The target is a CarD-like/TRCF RNAP-interacting domain-containing protein from Erysipelotrichia, possibly just one domain of it.

Target sequence: MKQFNVNDSVIHFREGLATIHGVNKMNNRDYFLVRINKTNGETIYVPFASANDIIRAIMTKEEADDLLRYIKTIKKEFNTNTKQRRDAYKRRLASGSVKEISHLYRELYFYYQIGGEGNDEIKLGPVDFELLNYAHNMLMDELALSYDQPRREIEQFVEKRINEL

Starting design, a 65-residue minibinder: MTKIEKLKELFIAEYPEQYEELVKDGDEEALLKLLTTEYGEEYLKHFPNPSPEFLEEYKKILKEE

Structure prediction before any mutation:
């Protein structure tokens, strides 16, 4: 079980990058005050007793490298059944697992690599695009911290790092 | 007209066939919502080259209060 401290950067399994701003006690229960790190981000009360089900620590550099190695193994797959495809995206996002979420990152990568007029295999609707971009931004927000890189440089850094590994 | 109604008419004028496909897939509401977000312009990059007039009007509609 990991300990969480005030001022830690953490990952909220649904909201992404967040910061523990404080601790509060209500009705004889202790809560972390977790501020989501985005414009107009909310503060969420996370009970101590269930914190490990809701938040986790930022990946270390070694863990991030292992994730990038895993990402390299992900095969190009595109389910043409729209409902099944979107249900799978949502399931992966809800899992809170970086490995599961990285499949969405890799799918968006394939989309841009193949993008333009010439590829009839991949047609993303607006819901697909929203879910894939959400996953992409969640991973890039965390990896910027794991690798100690500026957020606006992390996409290029990750692309380079994947090729090195 | 509302911002959404303006976006709908603008999109249909530029991409009528693509709009029909999105409606058949049940994606109309999702499309119009996406177009109002920070991701809208990025999504449009994957459509056939939009006219300069379309892009100008799109950005104008997004600035409306």
């Amino acid at each position: 079980m990991k300990q969480f401290n005030v001022n830690d950067s953490v990952i909220h399994f649904r909201e992404g990058l967040a910061t523990i701003h404080g601790v509060n006690k209500m009705n004889n229960r202790d809560y972390f005050l977790v501020r989501i790190n985005k414009t107009n981000g909310e503060t969420i009360y996370v009970p101590f007793a269930s914190a490990n089900d809701i938040i986790r620590a930022i990946m270390t550099k070694e863990e991030a490298d292992d994730l990038l190695r895993y990402i390299k193994t992900i095969k190009k797959e595109f389910n043409t059944n729209t409902k099944q495809r979107r249900d799978a995206y949502k399931r992966r996002l809800a899992s809170g697992s970086v490995k599961e979420i990285s499949h969405l990152y890799r799918e968006l990568y394939f989309y841009y690599q193949i993008g333009g007029e010439g590829n009839d295999e991949i047609k993303l609707g607006p819901v697909d695009f929203e879910l894939l971009n959400y996953a992409h931004n969640m991973l890039m927000d965390e990896l910027a911290l794991s690798y100690d890189q500026p957020r606006r440089e992390i996409e290029q850094f990750v692309e380079k790092r994947i090729n090195e590994l | 007209m509302t911002k959404i109604e303006k976006l709908k008419e603008l999109f249909i004028a530029e991409y009528p066939e693509q709009y029909e496909e999105l409606v058949k897939d049940g994606d109309e509401e999702a499309l119009l919502k996406l177009l109002t977000t920070e991701y809208g312009e990025e999504y449009l990059k994957h459509f056939p080259n939009p006219s300069p007039e379309f892009l100008e009007e799109y950005k104008k509609i997004l600035k409306e209060e």

The target's site includes helical residues Arg86, Tyr111, Tyr112 and Pro126 to Glu130, plus a loop from Lys123 to Gly125. Below, residues numbered under 65 are the binder's and higher ones the target's. All structures and binding effects here are computed, not measured.

## Mutant 1

What does Y39A, in the binder's helix 4, do?

Result: It is predicted to bind far better and becomes the current lead. Tyr39 lay against the target's Asn133 and hydrogen-bonded to Asn137, whereas alanine only grazes Phe129 and Asn133. Binder residues Tyr43 and His46 gain contact with Leu124, so removing bulk may let the helix settle.

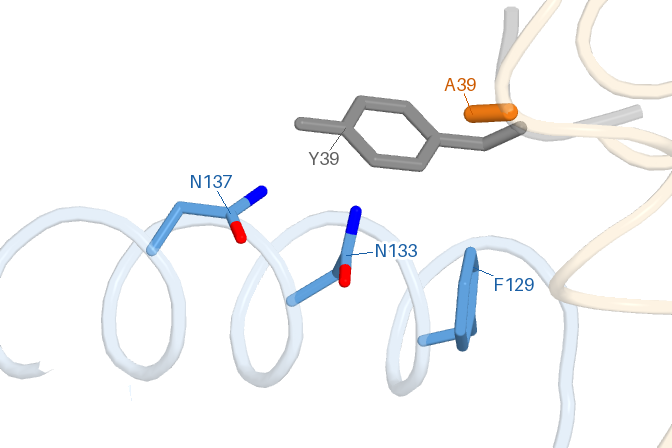
Y39A near Phe129, Asn133 and Asn137, with the old side chain gray, the new one orange and target residues blue. Each close-up shows one of several predicted models, with close polar atoms joined by dashes; the text follows the consensus of the predictions, so the two can differ.

## Mutant 2

How does L34V/Y43F fare?

Result: It ranks far worse than the current lead. Val34 keeps leucine's contacts with the target's Pro126, Phe129 and Glu130, but Phe43 lacks the hydroxyl that bonded to the Leu124 backbone. This pair cannot show which edit is responsible.

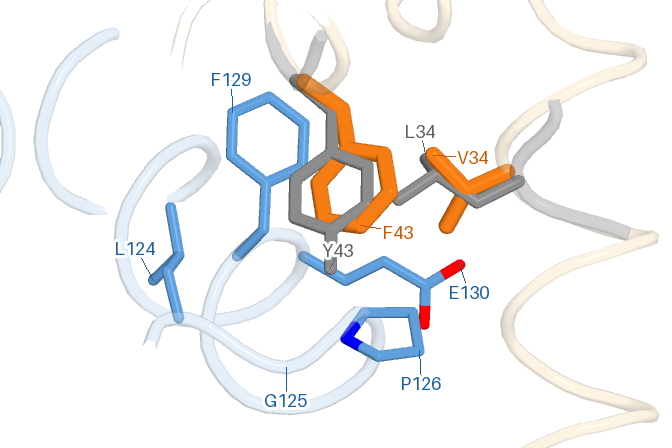
L34V/Y43F near Leu124, Pro126, Phe129 and Glu130.

## Mutant 3

What follows from D25M, in helix 2?

Result: The edit is expected to hurt. Asp25 had no lasting target contact, and methionine only brushes Arg86 and Gly125. The binder's Asp27 now sits near the like-charged Asp128 and His46 leaves Leu124, either of which may contribute.

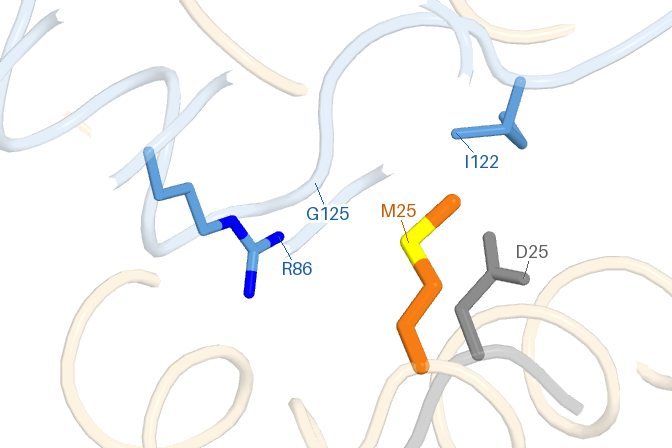
D25M near Arg86, Ile122 and Gly125.

## Mutant 4

What happens with L34A/A39M?

Result: The pair is computed to be strongly unfavorable, and no reliable complex is modelled. It strips Leu34 of the carbons that covered the target's Pro126, Phe129 and Glu130 while restoring bulk at position 39. Either could spoil the fit.

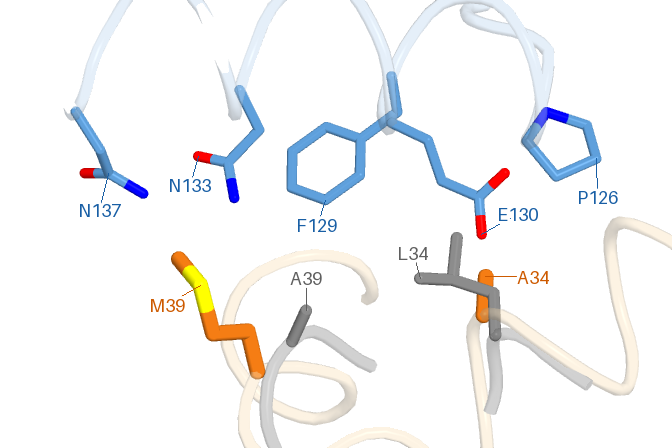
L34A/A39M, overlaid on the earlier pose, near Pro126, Phe129 and Asn133.

## Mutant 5

How does E21Q, in helix 2, compare?

Result: It is predicted to bind far worse, with no dependable pose. Glu21 only skimmed the target's Lys123. Losing its charge may weaken that attraction, but so light a contact hardly explains the drop.

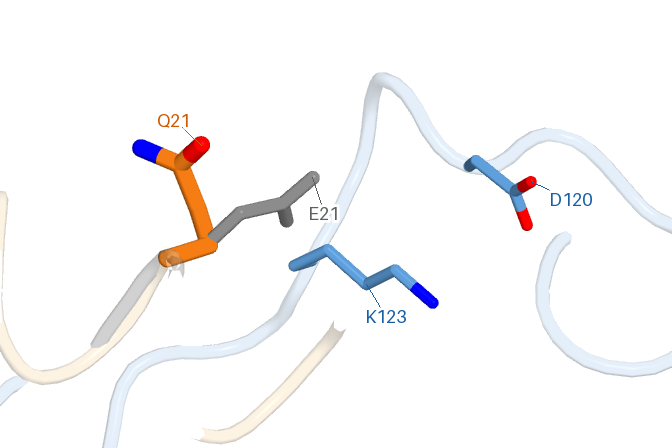
E21Q, overlaid on the earlier pose, near Asp120 and Lys123.

## Mutant 6

What does E42V/P48V do in helix 4?

Result: It ranks better and becomes the current lead. Val42 gives up glutamate's hydrogen bond to the target's Tyr112, and position 48 has no stable contact before or after. The binder's Phe47, however, now rests against Tyr111, Tyr112 and Leu124. This nonpolar packing may explain the gain, though neither edit is isolated.

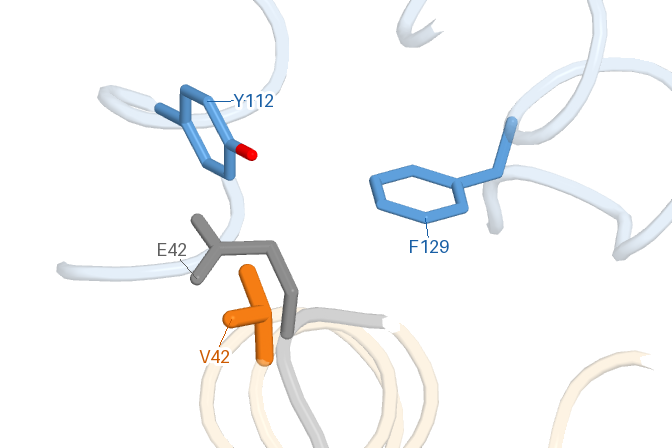
E42V near Tyr112 and Phe129.

## Mutant 7

What is the effect of F47Q?

Result: It is computed to be unfavorable. Phe47 sat among the target's Tyr111, Tyr112, Leu124 and Phe129, while glutamine only grazes Lys123 and Leu124. A polar amide seems a poor match for this largely aromatic patch.

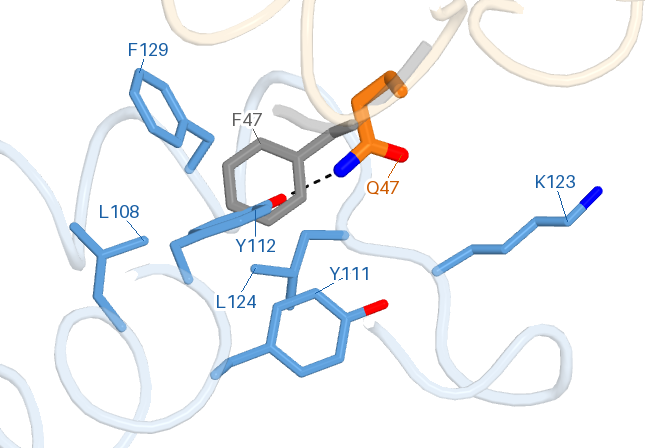
F47Q near Tyr111, Tyr112, Lys123, Leu124 and Phe129.

## Mutant 8

And F47L, at the same position?

Result: Leucine is predicted to bind worse than phenylalanine. It holds none of the ring's target contacts, which suggests that the patch needs reach and shape as well as nonpolar character.

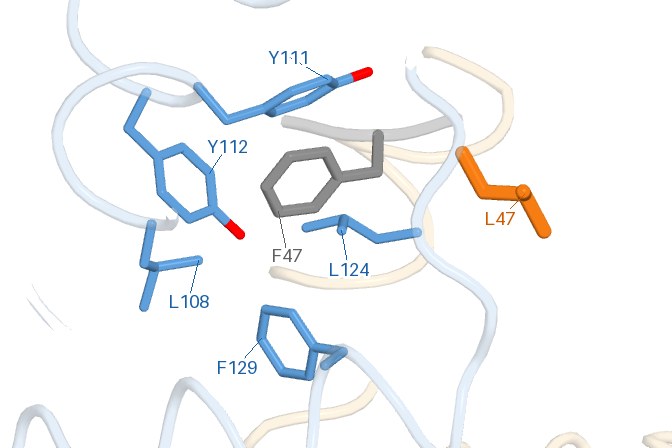
F47L near Tyr111, Tyr112, Leu124 and Phe129.

## Mutant 9

How does F47W fare?

Result: This mutant ranks far worse. Tryptophan lies against the target's Lys123 and Leu124 but loses Tyr111, Tyr112 and Phe129, and the binder's Leu34 leaves Pro126. The larger ring apparently seats poorly in this design.

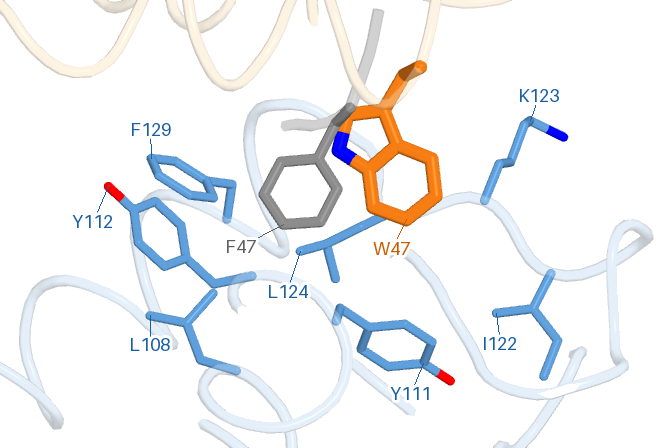
F47W near Tyr111, Tyr112, Lys123, Leu124 and Phe129.

## Mutant 10

What comes of D27N/N49K, in helix 3 and a loop?

Result: The pair is expected to hurt badly. Asn27 still touches the target's Pro126 but cannot keep aspartate's salt bridge to Arg86. Lys49 adds a hydrogen bond to the Gly115 backbone. The lost charge pair is a plausible cause, though not tested alone.

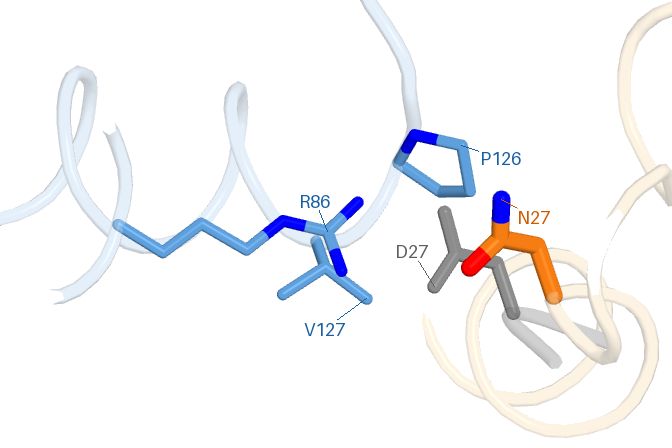
D27N near Arg86, Pro126 and Val127.

## Mutant 11

How does Q18D/F47W compare?

Result: It ranks about level with the current lead, which is kept. Unlike Gln18, Asp18 engages the target, forming a salt bridge with Lys123. Trp47 now retains phenylalanine's contacts and adds a backbone hydrogen bond to Lys123. Since F47W alone ranks far worse, Q18D appears to compensate, perhaps by helping the ring seat.

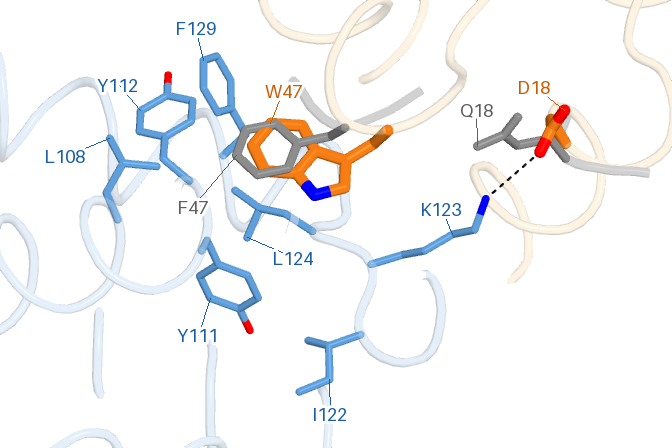
Q18D/F47W near Tyr111, Tyr112, Lys123, Leu124 and Phe129.

## Mutant 12

What does Q18E/L31Y do?

Result: Predicted binding is far worse, and no trustworthy pose emerges. Gln18 had no regular target contact, while Leu31 pressed on Pro126. Tyrosine may crowd that proline, but the two edits cannot be separated.

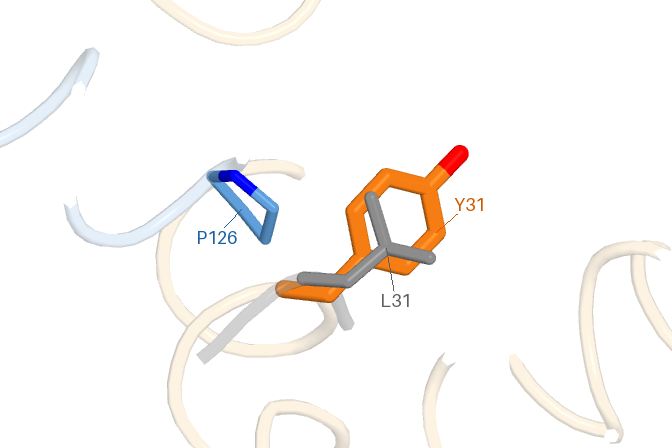
L31Y near Pro126.

## Mutant 13

What happens with V42D/Y43K?

Result: It is computed to be highly unfavorable, without a reliable complex. Val42 brushed the target's Tyr112 and Phe129, and Tyr43 covered Gly125, Pro126 and Phe129. Burying two charges against this mostly nonpolar surface is probably costly.

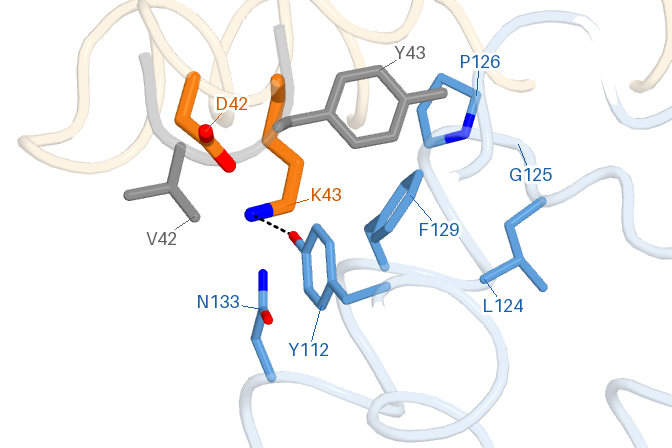
V42D/Y43K near Tyr112, Gly125, Pro126 and Phe129.

## Mutant 14

How does D27P/V42N fare?

Result: It ranks far worse, and its placement is uncertain. Proline removes the charge that paired with the target's Arg86 and may distort helix 3, while asparagine puts a polar group by Phe129. Either could be responsible.

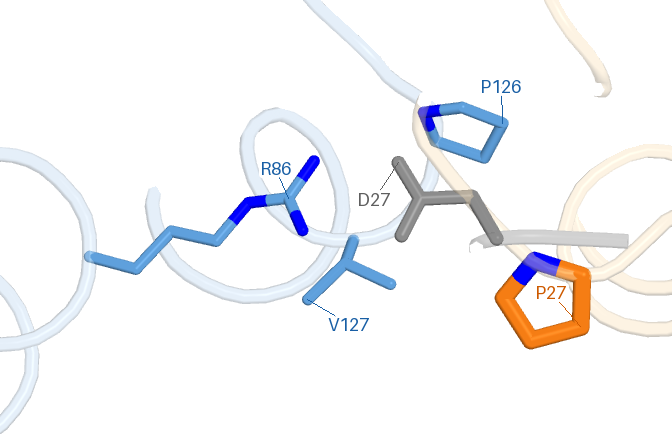
D27P near Arg86, Pro126 and Val127.

## Mutant 15

What does Y43F do alone?

Result: It is computed to be roughly neutral and is not carried forward. The ring still covers the target's Gly125, Pro126 and Phe129, so the lost hydrogen bond to Leu124 seems dispensable. This casts suspicion on L34V in mutant 2, although that was made on an earlier lead.

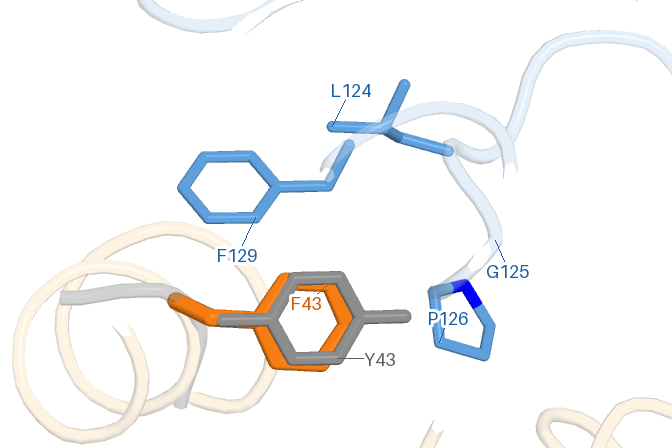
Y43F near Leu124, Gly125, Pro126 and Phe129.

## Mutant 16

What follows from L22I/D25M, in helix 2?

Result: The pair is predicted to bind better and becomes the current lead. Light touches become firm packing, with Ile22 on the target's Pro126 and Met25 on Gly125. The binder's Asp27 gains a hydrogen bond to the Val127 backbone, while Tyr43 loses its bond to Leu124. D25M alone ranked worse on an earlier lead, so its value may depend on its neighbors.

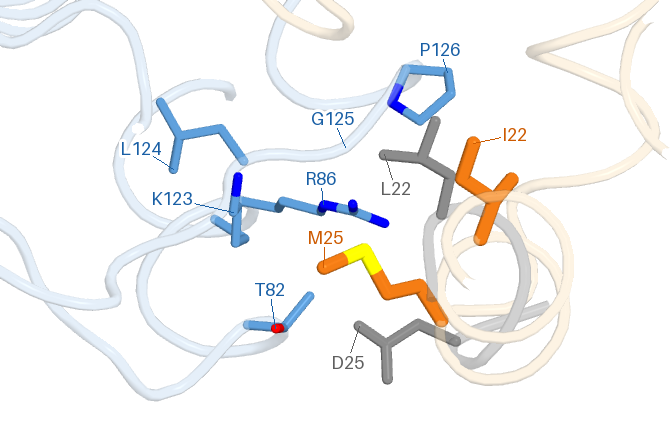
L22I/D25M near Arg86, Leu124, Gly125 and Pro126.

## Mutant 17

How does A39M compare?

Result: The edit is expected to hurt. Methionine contacts the target's Phe129 just as alanine does, but the binder's Phe47 loses Leu108 and Gly125, despite new contacts elsewhere. As with tyrosine, bulk at 39 may keep helix 4 from settling.

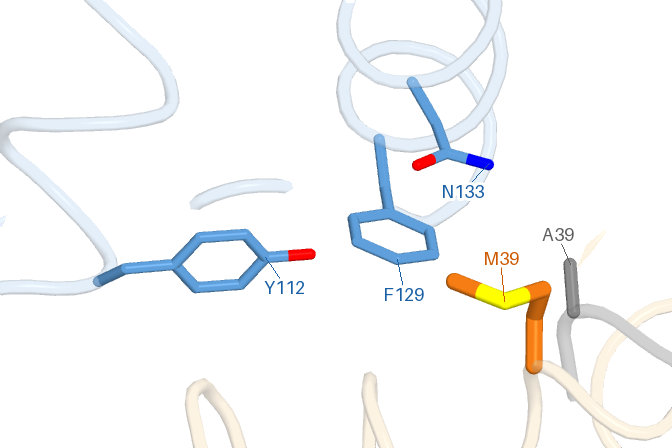
A39M near Tyr112, Phe129 and Asn133.

## Mutant 18

What is the effect of A30I/F47N?

Result: It ranks far worse, with no credible pose. Isoleucine adds bulk where Ala30 skimmed the target's Pro126, Val127 and Glu130, and asparagine replaces the ring in the aromatic patch. Losing Phe47 fits earlier results, but Ile30 may contribute.

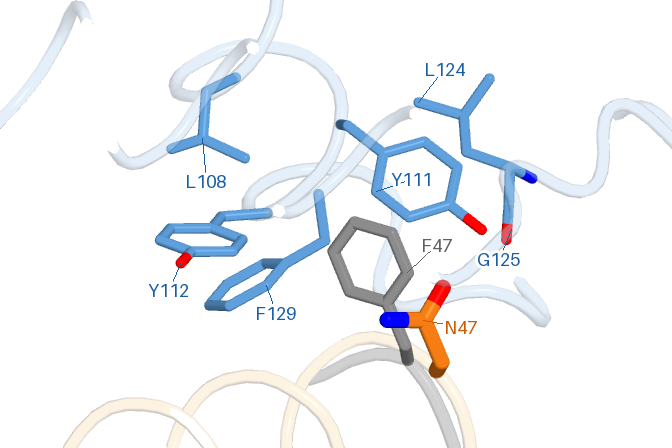
F47N, overlaid on the earlier pose, near Leu108, Tyr111, Tyr112 and Phe129.

## Mutant 19

What does I22R/D27L do?

Result: It is predicted to bind far worse, and the binder shifts. Arg22 leaves the target's Pro126 for a salt bridge with Glu130, and Leu27 lies on Val127 and Leu131, with no bridge to Arg86. The binder's Leu31 and Leu34 also leave Pro126, so the new contacts seem a poor trade.

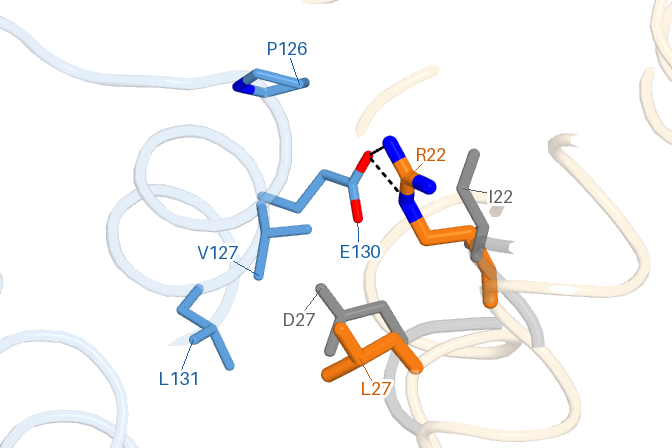
I22R/D27L near Pro126, Val127, Glu130 and Leu131, with the old binder overlaid on the new pose.

## What this target wants

The best design is mutant 16, carrying L22I/D25M/Y39A/E42V/P48V. It is predicted to bind far better than the start, with a confidently modelled interface.

Its sequence: MTKIEKLKELFIAEYPEQYEEIVKMGDEEALLKLLTTEAGEVYLKHFVNPSPEFLEEYKKILKEE

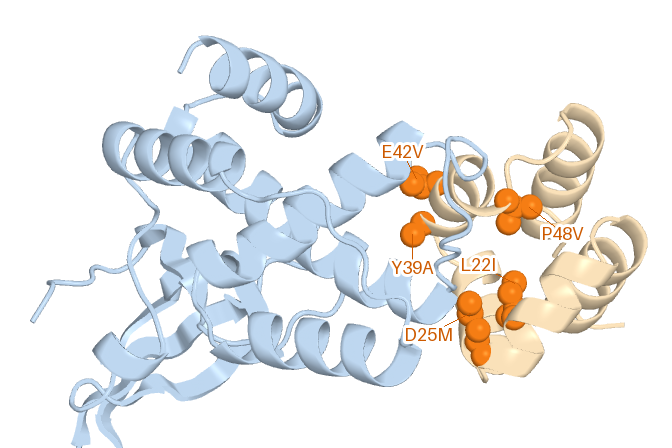
The final complex, with the target pale blue, the binder pale orange and side chains that differ from the start as orange spheres.

The predictions favor nonpolar cover over the target's Gly125, Pro126 and Phe129, supplied by the binder's Ile22, Met25, Leu31, Leu34, Val42 and an aromatic ring, tyrosine or phenylalanine, at 43. Position 39 does best small. Phenylalanine at 47 suits the patch around Tyr111, Tyr112 and Leu124, and tryptophan matches it only alongside Asp18. At the edges, the predictions favor keeping Asp27 opposite Arg86 and Glu21 near Lys123.

They disfavor bulk at 39, leucine or polar residues at 47, and neutralizing Glu21. On the weaker evidence of paired edits, they also disfavor shortening Leu34, enlarging Leu31, replacing Asp27, and placing charges at 22, 42 or 43.